Engineer: A phenylalanine sits midway along a strand of our target, reactive intermediate/imine deaminase. How does the 89-residue minibinder meet it?

The target sequence: MREEINTSNAPKAIGPYTQAIKANGMLFLSGQIALIPDTMEMNDSSIETETNQVLDNLTAVLKEGGCAFNDVIRTEIFLKDMNDFAVVNKLYEEKLEGVNPKPARFTVEVARLPKDARIEISLVAVCKD

The starting binder: RVELADGRPGRFERDGNQITVENANGAKLIIDAPDENAEPANQRPEARRYLRDWAASVDEVLEEMERDGRLLTVREFMAEVDRRLAERQ

Here is the predicted structure of the unmutated complex.
Amino acid sequence: MREEINTSNAPKAIGPYTQAIKANGMLFLSGQIALIPDTMEMNDSSIETETNQVLDNLTAVLKEGGCAFNDVIRTEIFLKDMNDFAVVNKLYEEKLEGVNPKPARFTVEVARLPKDARIEISLVAVCKD
Amino acid sequence: RVELADGRPGRFERDGNQITVENANGAKLIIDAPDENAEPANQRPEARRYLRDWAASVDEVLEEMERDGRLLTVREFMAEVDRRLAERQ
């Protein structure tokens, strides 16, 4: 049974996609960029600020789906500039403190992201009810 | 929209559970495989099975690329991994 997950604590979906789909105990999160939920403006003064906003948005969607970051099994990180990886990875690892094993992860350098974002992250989690 | 590097060959370098794919312009893909031997603290059996199948799928695609001399874009590589993972699930 598929269930759409939506929360006002994360940015509204841009386009025809939902924030996440829950099916068969798994939560599939759409990619998040650093939009601020209240204003829908980018929170992008620095790569650190931008990454933290993305992680906050993902946290809100995970919570609405009945999961937490320690339920994440797969992460895809899309970066405009791979030179940002060390900073992004540090903040990412802080969110996963205590998670073992760490999620499977692809990190990819891309030519362009929506809203000229520096970073987009999508997740898959296993959520048991 | 995600736009990846062209189809030019990338160099694969392995360091433990991390594989880096890069060309003359720097790293274009970093692959972080989970440590299957890590003591499971918070992971469910379904999650551990998924991670094993994911890692096996990555290894299969890399082995075929090397064996056949086949070059994939990063997007094609990621799609092929997902296809093999779906067959295992």
């Amino acid at each position: 049974m598929r269930e759409e997950i939506n929360t006002s604590n994360a940015p509204k979906a841009i386009g025809p996609y939902t924030q996440a789909i829950k099916a068969n105990g798994m939560l599939f999160l759409s990619g998040q960029i650093a939009l601020i939920p209240d204003t829908m403006e980018m929170n992008d003064s620095s790569i650190e600020t931008e990454t933290n906003q993305v992680l906050d948005n993902l946290t809100a969607v995970l919570k609405e789906g009945g999961c937490a970051f320690n339920d994440v099994i797969r992460t895809e990180i899309f970066l405009k500039d791979m030179n940002d990886f060390a900073v992004v990875n540090k903040l990412y690892e802080e969110k996963l403190e205590g998670v073992n094993p760490k999620p499977a992860r692809f990190t990819v350098e891309v030519a362009r992201l929506p809203k000229d974002a520096r970073i987009e992250i999508s997740l898959v989690a296993v959520c048991k009810d | 929209r995600v736009e990846l590097a062209d189809g030019r060959p990338g160099r694969f370098e392995r360091d433990g559970n991390q594989i880096t794919v890069e060309n003359a312009n720097g790293a274009k893909l970093i692959i972080d495989a989970p440590d299957e031997n890590a003591e499971p603290a918070n992971q469910r059996p379904e999650a551990r099975r998924y991670l094993r199948d994911w890692a096996a799928s990555v290894d299969e695609v890399l082995e075929e690329m090397e064996r056949d001399g086949r070059l994939l874009t990063v997007r094609e590589f990621m799609a092929e991994v997902d296809r093999r993972l779906a067959e295992r699930q």

Analyst: That is target F106. The binder's third strand pairs with the strand carrying it, while two binder helices lie against its side chain. Every structure and outcome here is computed, not measured.

Engineer: Binder I30 rests against target M82 and F85 and makes a backbone hydrogen bond with T107; binder A38 grazes target N100. Is I30->T/A38->L predicted to bind more strongly?

Analyst: No, it is predicted to bind far more weakly. T30 keeps the backbone bond but loses the hydrophobic packing, while L38 settles against target N100. A small polar side chain probably covers that greasy patch poorly, though neither mutation is tested alone.

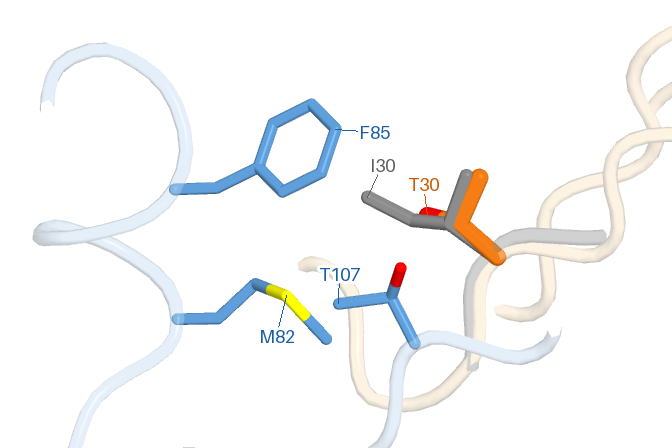
I30->T beside target M82, F85 and T107, with the old side chain gray, the new one orange and target residues blue. In every panel, a dashed line is a polar contact in that particular model; the text goes by what most predictions agree on, which may be fewer bonds.

Engineer: Binder Q43 touches target P101, and binder L51 touches target I73 and A104. Would Q43->K/L51->F leave binding unaffected?

Analyst: No, predicted binding rises, making this mutant the current lead. K43 hydrogen-bonds to the target's N70 backbone and lies against N100 and P101; F51 spans target I73 and P101. Either could help, evidently enough to offset losses including binder R44's salt bridge to target D71.

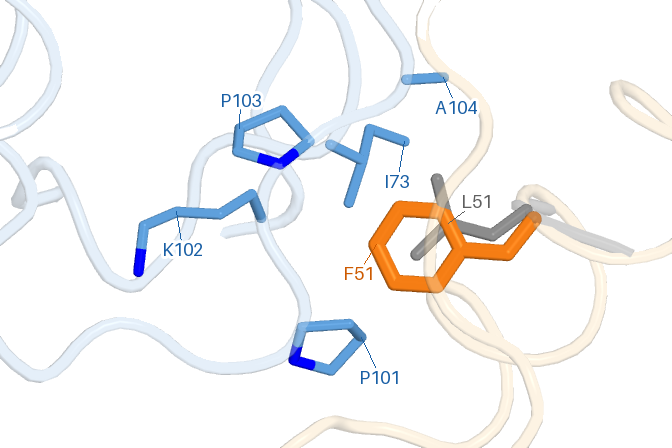
L51->F with target I73 and P101 through A104.

Engineer: Binder P34 nestles against target P101 and A104. Is P34->L enhancing, neutral or detrimental?

Analyst: Strongly detrimental, by prediction. Leucine finds no lasting contact, and farther away binder V2 leaves target F78 and V110. The longer side chain may not fit where the compact ring sat.

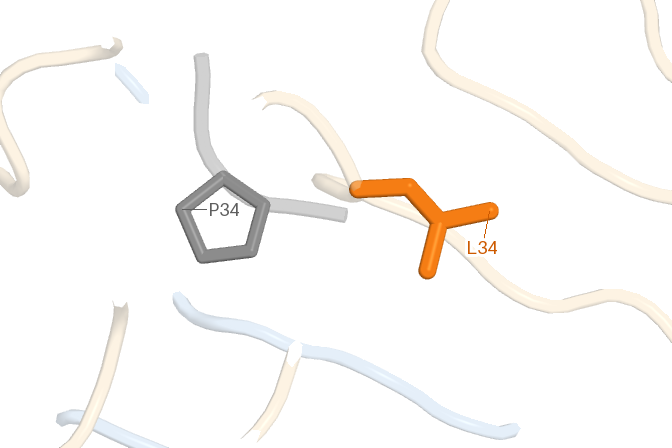
P34->L, with the old binder overlaid on the new pose and no target residue near enough to draw.

Engineer: Binder L29 leans on target F106. Is binding enhanced by L29->V?

Analyst: No, it is diminished in the model. V29 only brushes target F106 and its neighbors, so the shorter side chain seems to fall short in this setting.

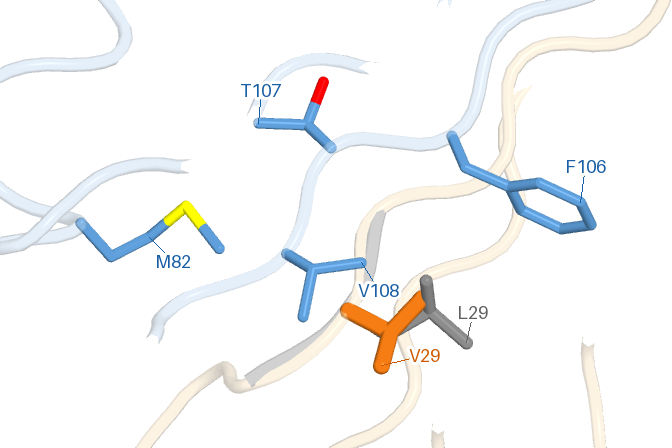
L29->V among target M82, F106, T107 and V108.

Engineer: Binder I31 also contacts target F106. Would one anticipate I31->D binding less well than the current lead?

Analyst: Yes, much weaker binding is predicted. D31 still meets the ring, but the binder shifts, and its K28 loses both the backbone bond and the salt bridge to target E109. Burying a carboxylate against an aromatic face is probably costly.

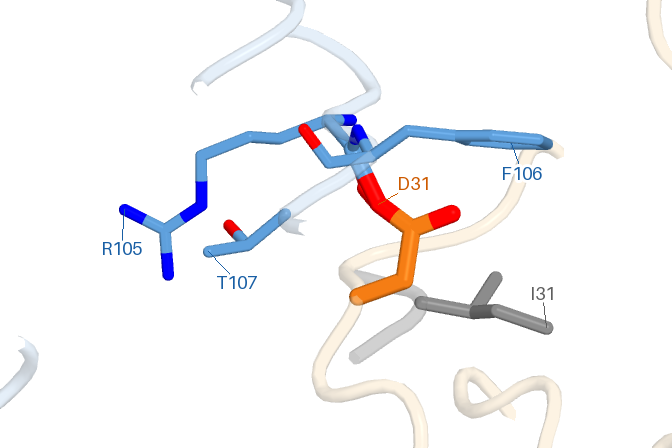
I31->D beside target R105, F106 and T107.

Engineer: Binder D82 forms a salt bridge with target R74 but sits near the like-charged E76. Does D82->W enhance binding?

Analyst: No, it sharply reduces predicted binding. Tryptophan contacts target R74, E76 and F106, even hydrogen-bonding to E76, yet the salt bridge goes, as do binder V2's contacts. The charge pair seems worth more than added bulk.

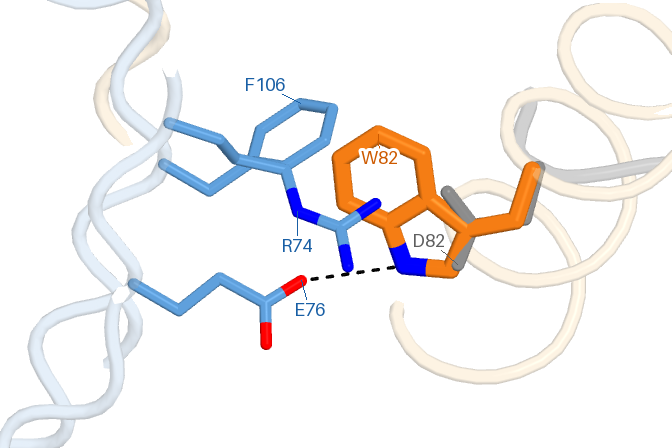
D82->W with target R74, E76 and F106.

Engineer: Binder E3 has no stable contact, and binder F51 bridges target I73 and P101. Is E3->K/F51->Y predicted to bind more strongly?

Analyst: No, it appears comparable in the model, so the current lead stays. K3 remains free, and Y51 keeps both partners while adding target P103. Either aromatic ring seems acceptable.

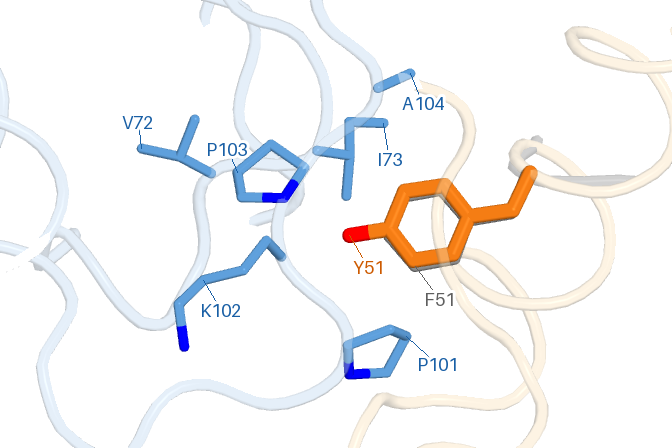
F51->Y near target V72, I73 and P101 through A104.

Engineer: Binder A5 makes no lasting contact, while binder P34 sits on target P101 and A104. Would A5->V/P34->K leave binding unaffected?

Analyst: No, predicted binding drops steeply. The model cannot place this binder reliably, so there are no contacts to interpret. Given the leucine result, a long side chain at 34 is the suspect.

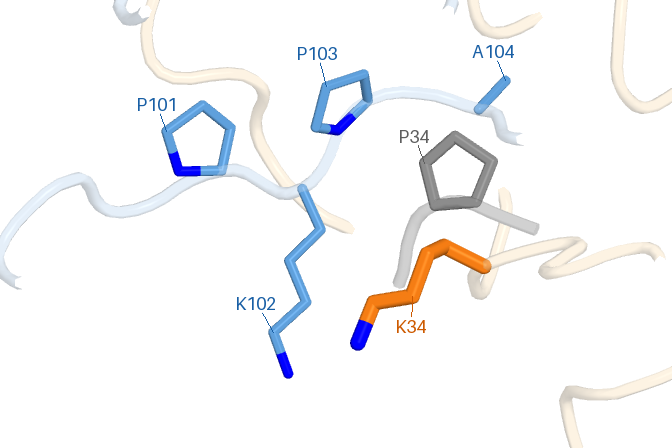
P34->K beside target P101 through A104.

Engineer: How would you classify L29->W/P34->D, replacing binder residues that touch target F106 and target P101 and A104, respectively?

Analyst: Severely detrimental in the prediction, again without a trustworthy arrangement. Tryptophan could crowd the paired strands, or aspartate could be ill suited to a nonpolar patch; the effects cannot be separated.

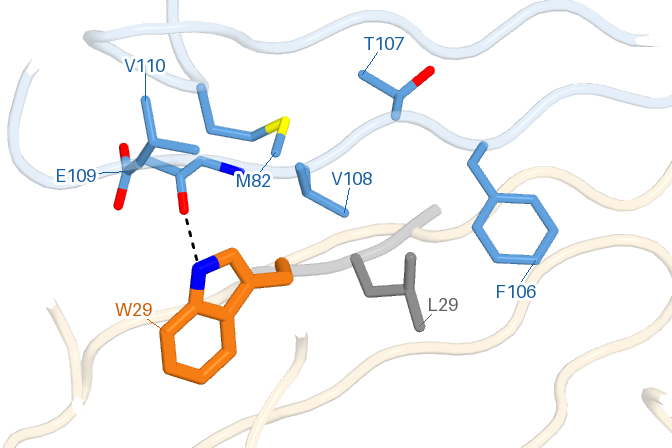
L29->W with target M82 and F106 through V110.

Engineer: Binder N42 skims target N70, and binder R44 lies along target V126 and K128. Is binding enhanced by N42->L/R44->L?

Analyst: No, it is predicted to be greatly diminished. L44 keeps those partners, L42 grazes target P101, and binder K43 slips off P101. These modest changes hardly explain the drop; perhaps this loop needs polar residues.

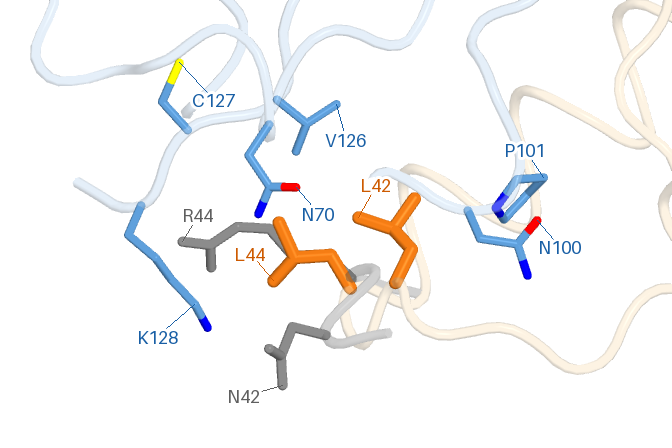
N42->L/R44->L near target N70, N100, P101 and V126 through K128.

Engineer: Binder P9 has no regular contact, and binder W54 lies against target R74, A104 and F106. Would one anticipate P9->L/W54->F binding less well?

Analyst: No, better binding is expected, and this mutant becomes the current lead. L9 stays off the interface and F54 keeps the same partners. Binder F51 gains target P103, and binder R44 regains target D71, though binder K43 and V58 lose contacts. The smaller ring may seat better, but L9 could contribute indirectly.

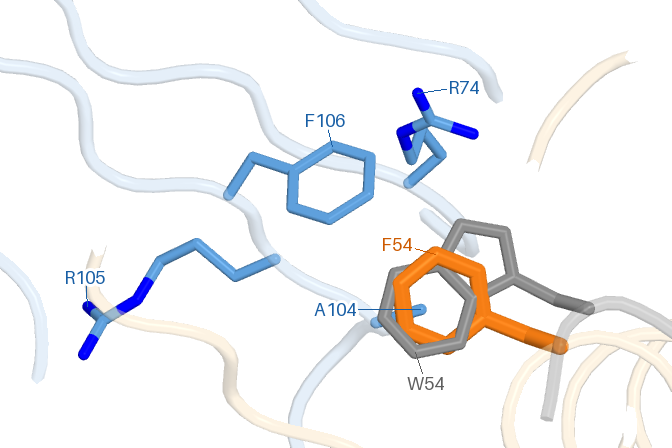
W54->F against target R74, A104, R105 and F106.

Engineer: Binder A5 now shares a backbone hydrogen bond with target E109, and binder P34 touches target P101, P103 and A104. Does A5->E/P34->A enhance binding?

Analyst: No, predicted binding is about the same, and neither mutation is kept. E5 sits near the like charge of target E109, and A34 retains only target P101. Position 34 may need smallness more than proline itself.

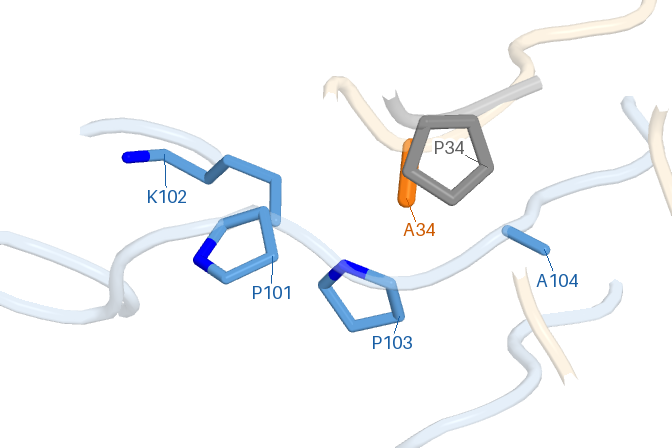
P34->A beside target P101 through A104.

Engineer: Binder P40 brushes target N100 and P101, while binder F51 covers target I73, P101 and P103. Is P40->L/F51->A predicted to bind more strongly?

Analyst: No, it is predicted to bind more weakly. L40 meets target P101, but A51 gives up I73 and P103. Removing the ring probably leaves a hollow, though L40 may share responsibility.

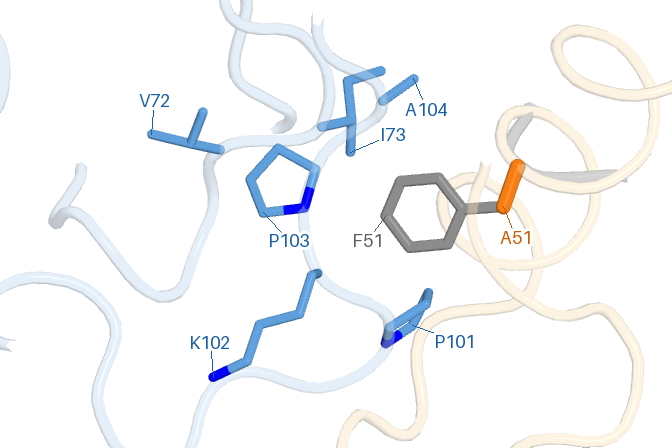
F51->A near target V72, I73 and P101 through A104.

Engineer: Binder L29 and I31 both press on target F106. Would L29->M/I31->L leave binding unaffected?

Analyst: No, binding is expected to drop. Both replacements still reach target F106, but binder F54 loses target R74, and binder M78 loses target V108. Side-chain shape seems to matter here, beyond hydrophobicity.

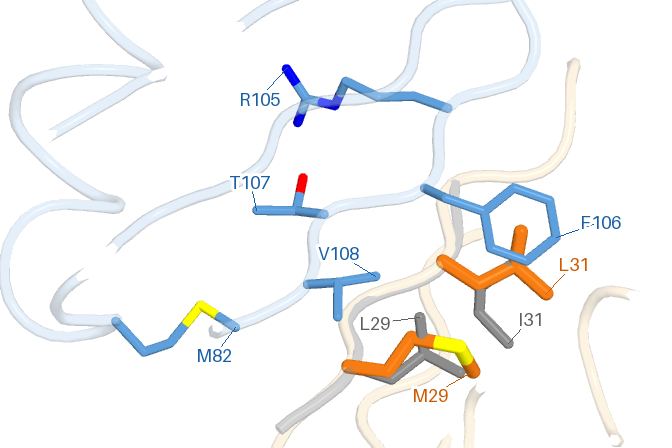
L29->M/I31->L with target M82 and R105 through V108.

Engineer: Binder P34 touches target P101, P103 and A104, and binder A41 makes a backbone hydrogen bond with target N100. How would you classify P34->N/A41->L?

Analyst: Detrimental, as modelled. N34 keeps target P101 and hydrogen-bonds to the K102 backbone but loses its other partners, while L41 forfeits the bond to N100. Either loss could account for it.

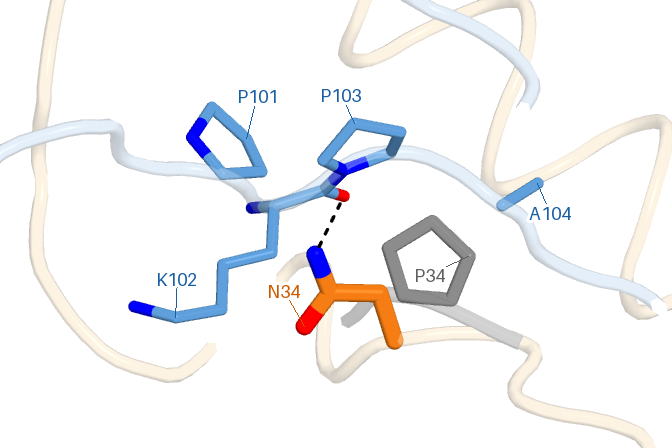
P34->N beside target P101 through A104.

Engineer: Binder N42 makes only glancing contact with target N70. Is binding enhanced by N42->Y?

Analyst: No, predicted binding is diminished. Tyrosine reaches target P101, so the contacts offer no clear explanation. Asparagine may better support the loop's shape.

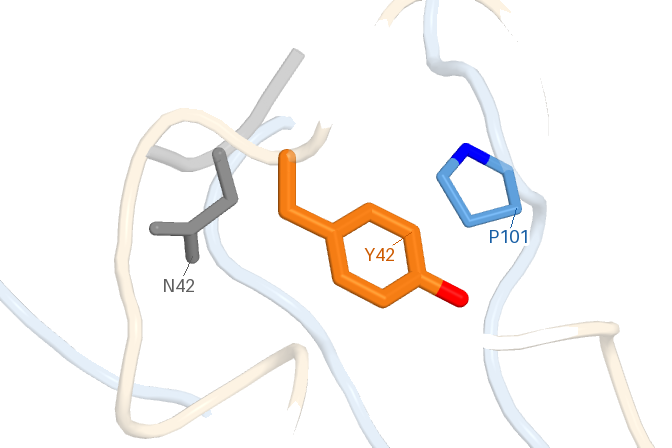
N42->Y near target P101, with the old binder overlaid on the new pose.

Engineer: Binder L4 skims target V108 through A111. Would one anticipate L4->Y binding less well than the current lead?

Analyst: No, better binding is predicted, so this becomes the current lead. Y4 rests on target F78 and V108, and the distant binder K43 gains hydrogen bonds to target N70 and P101. The ring probably fills hydrophobic space that leucine scarcely reached.

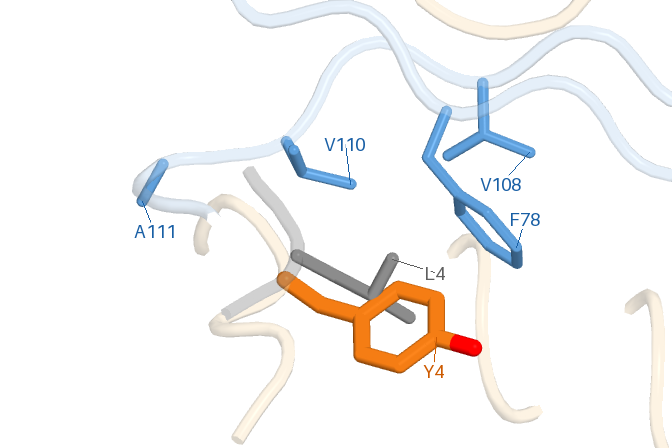
L4->Y among target F78, V108, V110 and A111.

Engineer: Binder L29 contacts target F106, and binder E39 grazes target N100. Does L29->V/E39->P enhance binding?

Analyst: No, predicted binding is unaltered, and the current lead stands. P39 also just grazes target N100, while V29 now sits properly against F106. Valine's earlier cost may depend on its surroundings, which now include F54 and Y4.

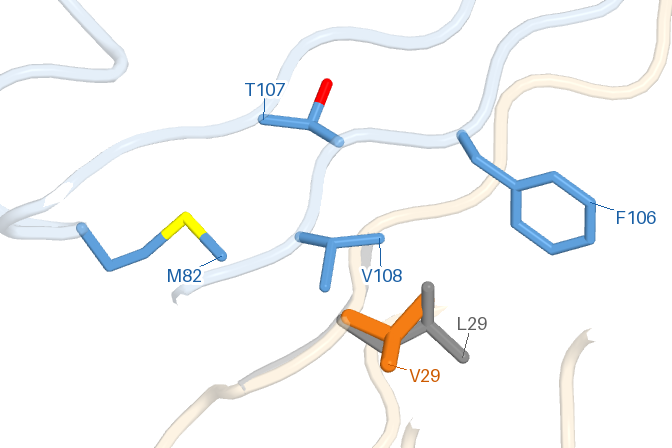
L29->V with target M82, F106, T107 and V108.

Engineer: Binder R70 has no stable contact, and binder L29 still rests on target F106. Is L29->V/R70->V predicted to bind more strongly?

Analyst: No, it appears comparable in the prediction and is not kept. V29 again holds target F106 and V70 stays off the interface, though binder V74 loses target V108. Valine at 29 seems tolerated in this background, without benefit.

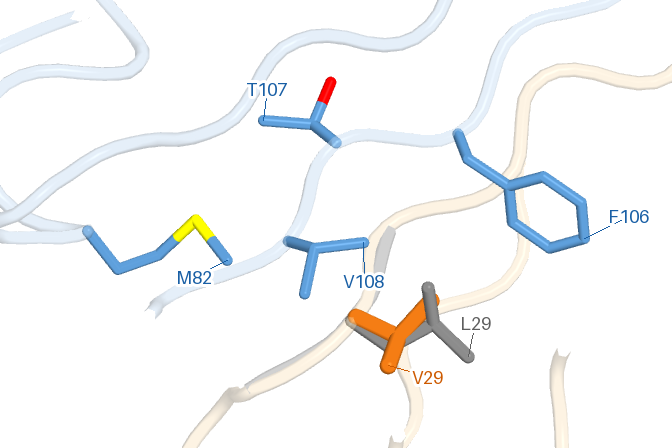
L29->V beside target M82, F106, T107 and V108.

Engineer: Which design comes out best overall?

Analyst: The one carrying L4->Y/P9->L/Q43->K/L51->F/W54->F. It has a confidently modelled interface and is predicted to bind far better than the start.

Its sequence: RVEYADGRLGRFERDGNQITVENANGAKLIIDAPDENAEPANKRPEARRYFRDFAASVDEVLEEMERDGRLLTVREFMAEVDRRLAERQ

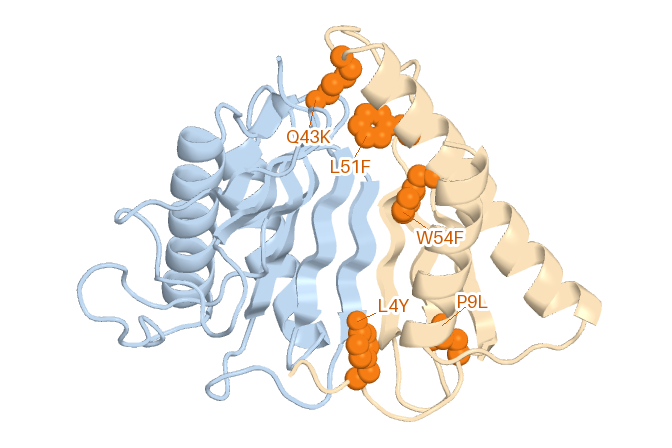
The whole final complex, with the target pale blue, the binder pale orange and side chains differing from the start as orange spheres.

Engineer: What does this target want from a binder?

Analyst: The predictions favor a strand paired with target R105, T107 and E109, with binder D32 and K28 supplying salt bridges at its ends. Between them, binder I30 covers target M82 and F85, while L29 and I31 meet target F106, joined by binder F54, M78 and V81.

They also favor aromatics around that core: binder Y4 on target F78 and V108, F54 by target R74 and A104, and phenylalanine or tyrosine at 51 over target I73, P101 and P103. Binder D82 should stay acidic for target R74, and position 34 should be proline or perhaps alanine. In the best model, binder K43, Y50 and E3 add polar links to target N70, R74 and R112, respectively.

The predictions disfavor charge at binder 31, bulk at 34 or 82 and tyrosine at 42. Less certainly, since those mutations come in pairs, they disfavor threonine at 30, alanine at 51 and leucines at 42 and 44.